Designing a minibinder for a DUF1036 protein

The target is a DUF1036 domain-containing protein from Mesorhizobium.

Target sequence: MLSISSIFSPGVSARAGDFERFDIPPDPNGAIEFHTPSDKIACGYAEKDTDSGLPEISCDRLAPVYLRFTLSAKGRATILRDVGDQWCCGGYNELPYGREWRSGPFTCDSTASGLTCESKEGHGFFISKAKVSAY

Starting binder sequence: VNLARYRFPNTPPSKIKGLSEEDKAQLNEYMRNFVEYFQAGDEEKVEEYYNLYKTLFFEALEKIGASA

Co-folded model of the target and the binder:
Amino acid sequence: MLSISSIFSPGVSARAGDFERFDIPPDPNGAIEFHTPSDKIACGYAEKDTDSGLPEISCDRLAPVYLRFTLSAKGRATILRDVGDQWCCGGYNELPYGREWRSGPFTCDSTASGLTCESKEGHGFFISKAKVSAY
Amino acid sequence: VNLARYRFPNTPPSKIKGLSEEDKAQLNEYMRNFVEYFQAGDEEKVEEYYNLYKTLFFEALEKIGASA
């Protein structure tokens, strides 16, 4: 055990699940865009999606195969494979590894192993080069 | 390839009112090529398609907006 741990020299093991928050300012229209440090995942957040009217986070994995992950404030995340309106590149803002972005009902945790975004309902997606999931 | 060098407009072609179907299709093709060359690690082609996209995008906007 790590922390209280004066007498605990909790050693080198990383503190699992403890991501420092990383705030990203919205643009003038209230949208938030960011990318991961590898530049292979780019995300956009809207407070009110034009189609659903609900908050939405959408992330595109640009390589090795282009995929789009969409998560609304309500319901399960989806994966779209054949994206006709591909998009790049999450603007100027980078969500550093080891940091957590939060806005509206969403959190996104950035790691070198992949990006995880979740809604308050517990739905979400995981994106890495080798593995993806939507739940 | 350093994608931080490339800044595309936030508005996708499909959401630009008045943009011709021909211009939408060409913009989507340029973006698809940009992504394909990014996947291939071909920085020269990545920059080429970025510039093609940007040039057409603003030319198309001027035709539908600047002429107003």
């Amino acid at each position: 055990m790590l922390s209280i741990s004066s007498i605990f020299s909790p050693g080198v093991s990383a503190r699992a699940g403890d991501f420092e928050r990383f705030d990203i300012p919205p643009d003038p229209n209230g949208a938030i865009e960011f990318h991961t440090p590898s530049d292979k995942i780019a995300c956009g957040y809207a407070e009110k999606d034009t189609d659903s009217g609900l908050p939405e986070i959408s992330c595109d994995r640009l390589a090795p195969v282009y995929l789009r992950f969409t998560l609304s404030a309500k319901g399960r995340a989806t994966i779209l494979r054949d994206v006709g309106d591909q998009w790049c590149c999450g603007g100027y803002n980078e969500l550093p590894y080891g940091r957590e972005w939060r806005s509206g009902p969403f959190t996104c945790d950035s790691t070198a192993s992949g990006l995880t975004c979740e809604s308050k309902e517990g739905h979400g997606f995981f994106i890495s080069k080798a593995k993806v999931s939507a739940y | 390839v350093n994608l931080a060098r490339y800044r595309f407009p936030n508005t996708p072609p499909s959401k630009i009112k008045g943009l011709s179907e021909e211009d939408k299709a060409q913009l989507n093709e340029y973006m698809r090529n940009f992504v394909e060359y990014f996947q291939a690690g071909d920085e020269e082609k990545v920059e080429e398609y970025y510039n093609l996209y940007k040039t057409l995008f603003f030319e198309a906007l001027e035709k539908i907006g600047a002429s107003a």

All structures and effects on binding described here are computed, not measured.

Candidate 1 makes the mutation N10→R in a binder loop. How does it compare with the start?

Prediction: It ranks about level, so the starting design remains the incumbent. Neither version can be placed reliably on the target, leaving no contacts to compare.

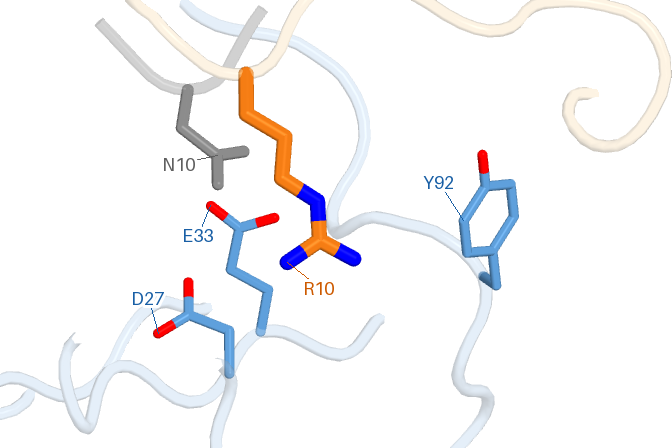
N10→R is shown with the old side chain in gray, the new one in orange, and target residues D27, E33 and Y92 in blue. The close-ups each come from a single predicted structure, whose polar contacts are dashed; some don't hold up in repeat predictions, and the text doesn't count them.

What happens when the binder takes the loop mutations L3→F and F8→W, plus M31→L in its first helix?

Prediction: The candidate scores below the incumbent and is dropped. Its placement is also uncertain, and no single mutation can be blamed.

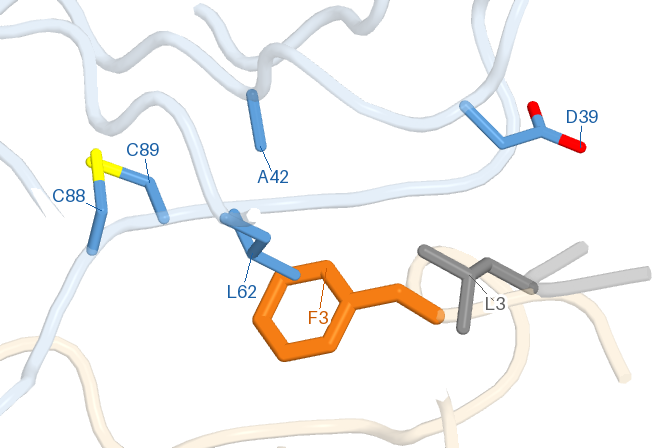
L3→F is shown with target D39, A42, L62, C88 and C89.

How does the binder's loop mutation P12→L fare?

Prediction: It is predicted to bind more tightly and becomes the incumbent. The binder now has a well-defined position, with L12 against target D85 and W87. Leucine may cover the tryptophan ring better, and removing proline may also free the backbone to adjust.

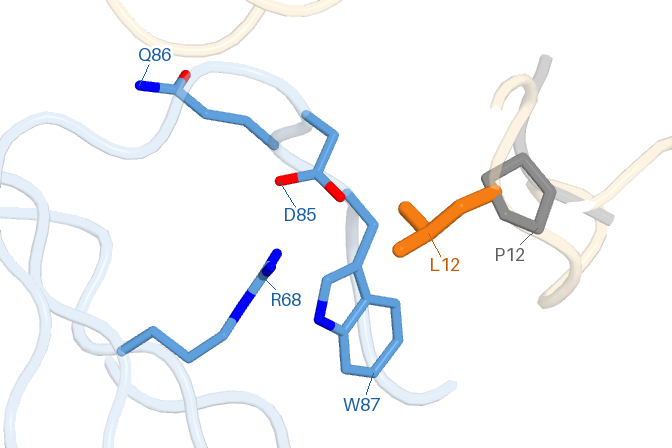
P12→L is shown with target R68, D85, Q86 and W87.

With L12 carried forward, what does V1→Y do at the start of the binder chain?

Prediction: This candidate ranks lower, so V1 stays. Valine makes no lasting contact with the target, yet with tyrosine the binder's placement becomes uncertain. The contacts do not explain why.

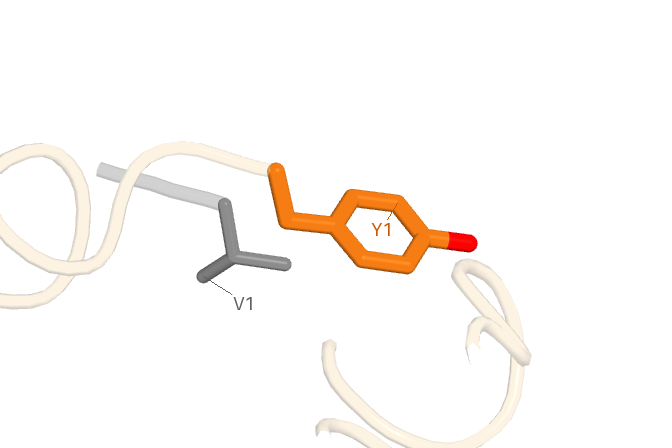
V1→Y is shown, with no target residue close enough to draw.

Does A4→L, in a binder loop, change the ranking?

Prediction: It scores about the same and is not kept. Alanine has no steady partner, whereas leucine reaches target H35. That gain may be offset as binder R7 loses contact with target G91, and binder F34 with target C89.

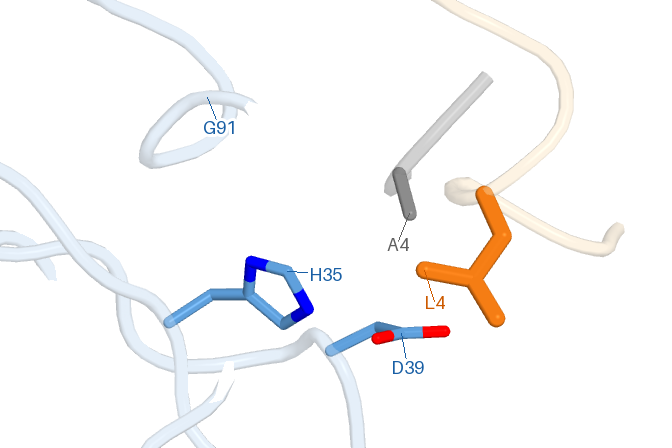
A4→L is shown with target H35, D39 and G91.

What follows from M31→N in the binder's first helix?

Prediction: The mutation is predicted to destabilize the complex, and M31 stays. Methionine rests against target Q86, W87 and C88, while the asparagine version has no reliable placement. A polar amide probably suits the tryptophan and cysteine surface poorly.

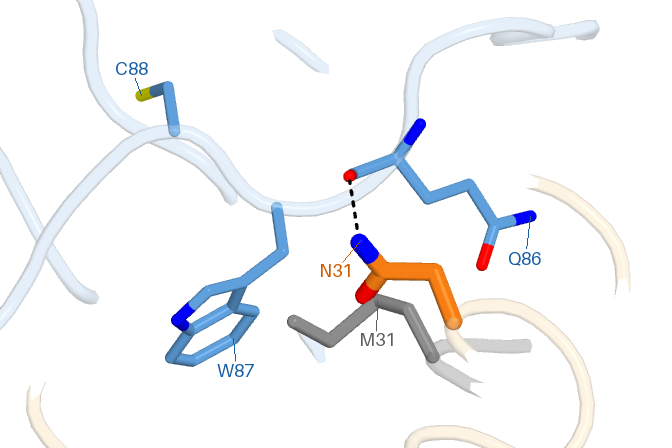
M31→N is shown with target Q86, W87 and C88.

How does the binder respond to K15→H in a loop, with N28→Q and Q39→Y in the first helix?

Prediction: It ranks lower, so none is retained. In the incumbent, K15 forms a salt bridge with target D51, and N28 grazes target G84 and D85. Binder Q39 hydrogen-bonds to the target's L62 backbone and touches A63. Mostly neutral histidine could forfeit the salt bridge, but the candidate's placement is uncertain and the cause is not isolated.

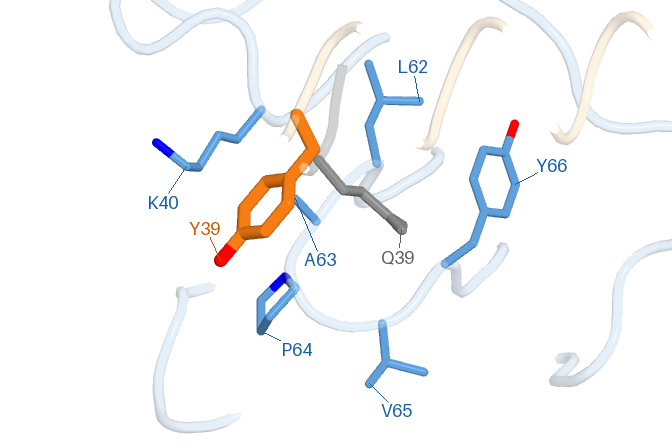
Q39→Y is shown with target residues including L62, A63 and Y66.

What about the binder combination N10→R, Q39→N and, in the second helix, E47→D?

Prediction: It scores above the incumbent, and all three mutations carry forward. R10 still lies against target E33 but lacks asparagine's hydrogen bond to it. N39 keeps the bond to the target's L62 backbone while leaving A63, and position 47 has no steady contact either way.

Elsewhere, binder R7 trades contact with target G91 for a hydrogen bond to Y92. Target D85 gains a hydrogen bond from binder S14 and contact with N28, while losing L12. The benefit may lie in this rearrangement, but no one mutation can claim it.

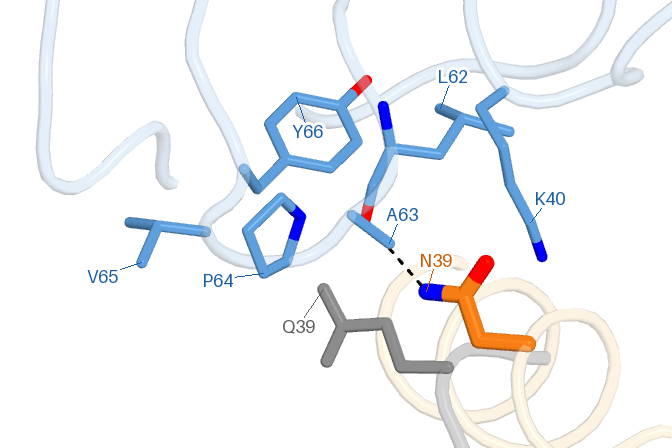
Q39→N is shown with target residues including L62, A63 and Y66.

How does M31→V in the binder's first helix compare?

Prediction: The ranking hardly moves, and M31 is retained. Valine touches target Q86 and W87 just as methionine does. Given the asparagine result, nonpolar character seems to matter more here than length.

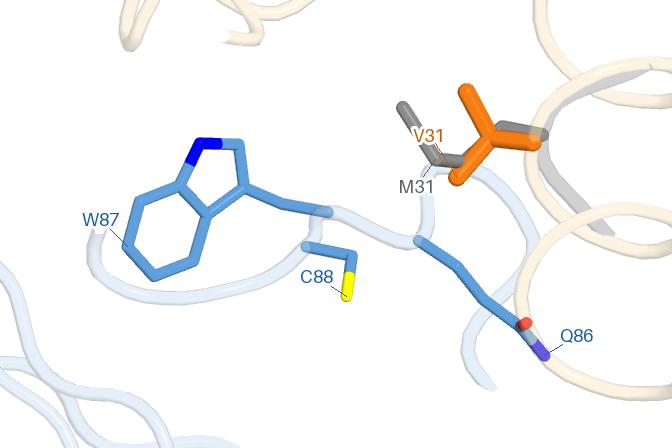
M31→V is shown with target Q86, W87 and C88.

What is the effect of S14→E in the binder's loop?

Prediction: The candidate is predicted to bind far more weakly and is discarded. Serine hydrogen-bonds to target D85, whereas with glutamate no dependable arrangement emerges. Replacing a small hydrogen-bond donor with a larger, negative side chain probably repels the aspartate.

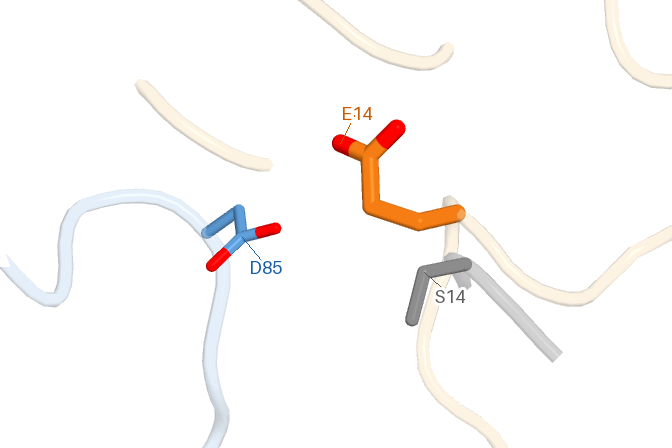
S14→E is shown with target D85.

Where does the binder's charge reversal R10→E rank?

Prediction: It ranks lower, so R10 stays. Arginine lies against target E33, while glutamate brings negative charge close to target D27 and E33. Repulsion likely outweighs the contact that binder L12 regains with target D85.

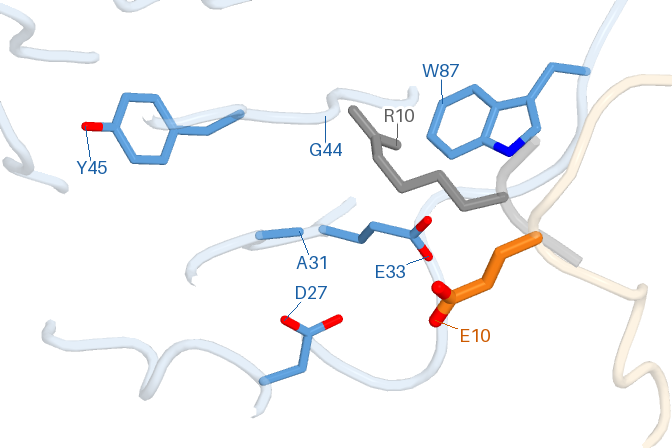
R10→E is shown with target residues including D27, E33 and W87.

What happens with A4→G in the binder's loop, plus M31→I and R32→L in its first helix?

Prediction: This candidate scores far below the incumbent and is dropped. Beforehand, M31 touches target Q86 and W87, binder R32 touches target Q86, and binder A4 has no steady partner. Afterward, the placement is unreliable. A floppier loop or an altered helix face could contribute, but the effects cannot be separated.

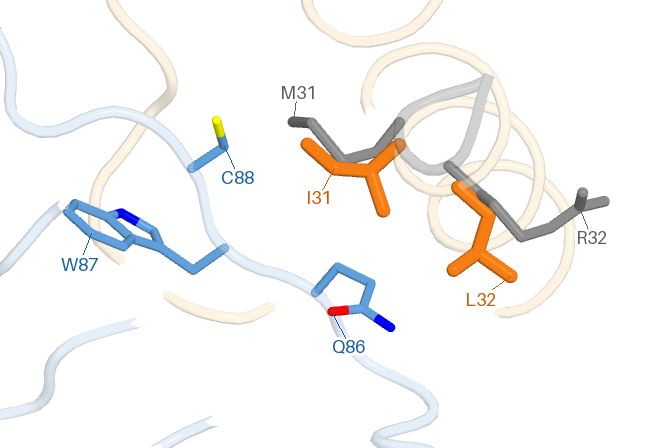
M31→I and R32→L are shown with target Q86, W87 and C88.

How do the binder mutations R10→P, L12→S and N39→Q fare together?

Prediction: They are predicted to destabilize the complex and are not kept. Where R10 presses on target E33, proline only brushes E33 and W87. Serine loses leucine's contact with target W87, while glutamine preserves the bond to the target's L62 backbone. Binder R7 and S14 lose their hydrogen bonds, and N28 leaves target D85. The loop changes are plausible causes, though neither is tested alone.

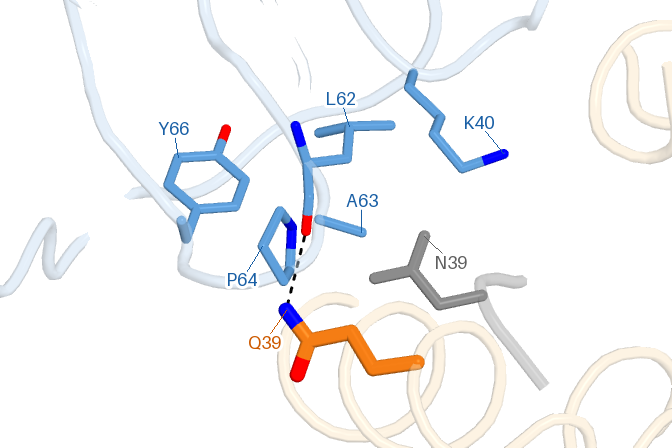
N39→Q is shown with target residues including L62, A63 and Y66.

Does the isomer swap L12→I in the binder's loop matter?

Prediction: It scores below the incumbent, so L12 remains. Isoleucine keeps target W87 and adds D85, but binder V35 loses target L62 and binder F38 loses target D39. Branching nearer the backbone may shift how the first helix sits.

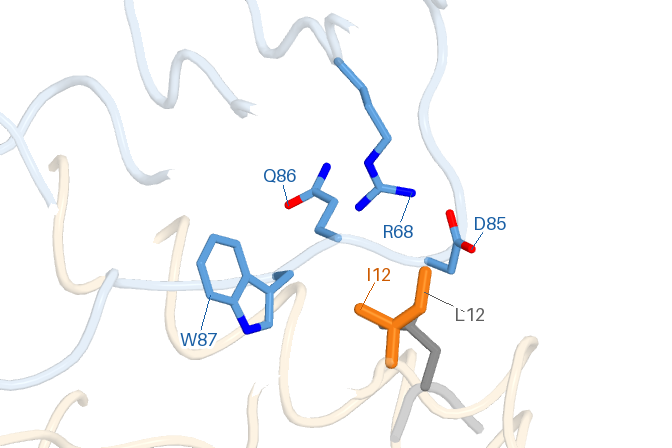
L12→I is shown with target R68, D85, Q86 and W87.

What does the binder's loop mutation L3→M do?

Prediction: The candidate is predicted to bind far more tightly and takes over as incumbent. Leucine touches target D39 and C89. Methionine keeps both and adds H35, K40, I41, A42, L62 and C88, while its backbone hydrogen-bonds to D39. Its flexible, unbranched side chain seems to settle into a pocket that leucine fits less well.

Binder Y6, R7 and L12 also gain contact with target C89, G91 and D85, respectively, although binder R32 leaves target Q86.

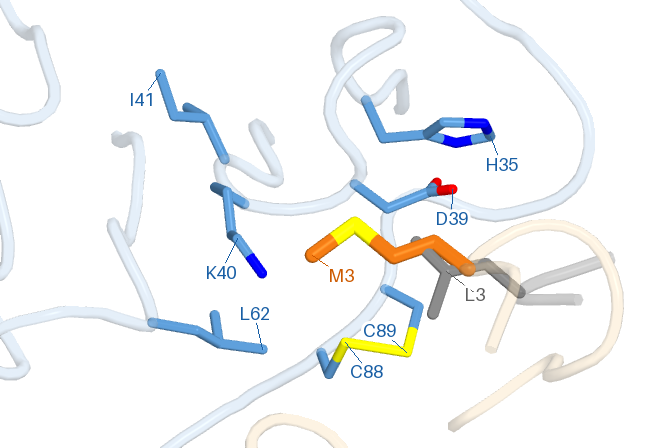
L3→M is shown with target H35, D39, K40, I41, L62, C88 and C89.

How does the binder fare with R7→I and L12→H in the loop, plus F34→W in the first helix?

Prediction: It ranks lower, and the incumbent stands. Position 7 still touches target G91 and Y92, and position 34 still touches target C88 and C89. Histidine keeps target W87 but loses D85.

Binder R10 gains a salt bridge to target D27, and binder R32 gains contact with target Q86 and a hydrogen bond to the G84 backbone. However, binder K15 loses its salt bridge to target D51, and binder Y6 and N39 stop resting against target C89 and L62, respectively. These mixed changes point to no single cause.

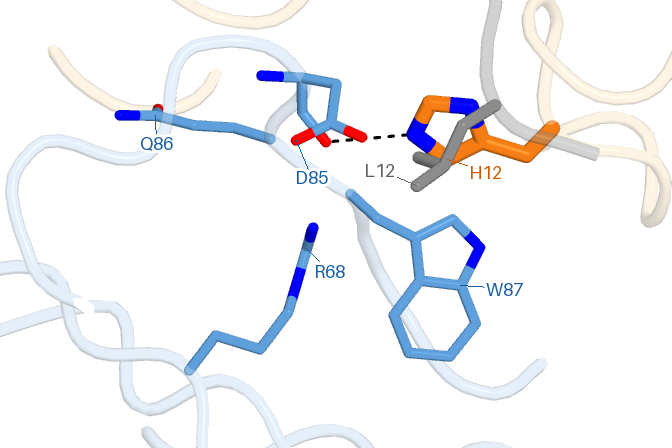
L12→H is shown with target R68, D85, Q86 and W87.

The best design overall carries L3→M, N10→R, P12→L, Q39→N and E47→D, and ranks far higher than the start.

Final binder sequence: VNMARYRFPRTLPSKIKGLSEEDKAQLNEYMRNFVEYFNAGDEEKVDEYYNLYKTLFFEALEKIGASA

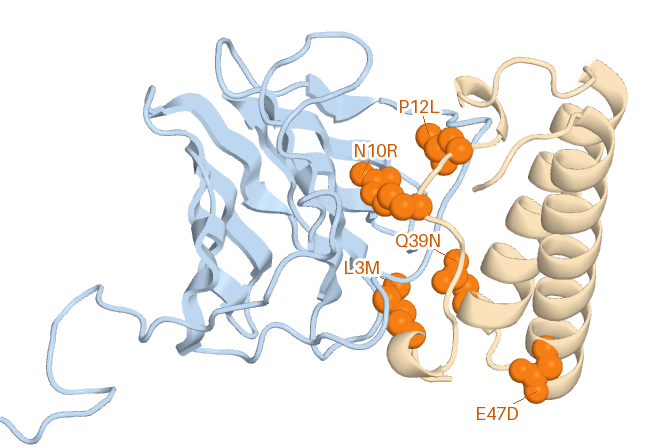
The final complex is shown with the target in pale blue, the binder in pale orange, and side chains that differ from the start as orange spheres.

For this target, the predictions favor a binder loop anchored by flexible methionine at position 3, among target residues including I41, A42, L62 and C88, and by leucine at 12, against target W87. They also favor a small hydrogen-bond donor at 14, facing target D85, and a nonpolar side chain at 31, where methionine and valine rank alike. At binder position 39, either asparagine or glutamine can bond to the target's L62 backbone.

The modelled interface also sets the binder's aromatic Y6, F8 and F34 on the target's C88–C89 patch, binder V35 and F38 on target L62, and binder K15 opposite target D51, though none of these is tested alone. The predictions disfavor negative charge at binder positions 10 and 14, asparagine at 31, tyrosine at 1, and proline or even isoleucine in place of L12.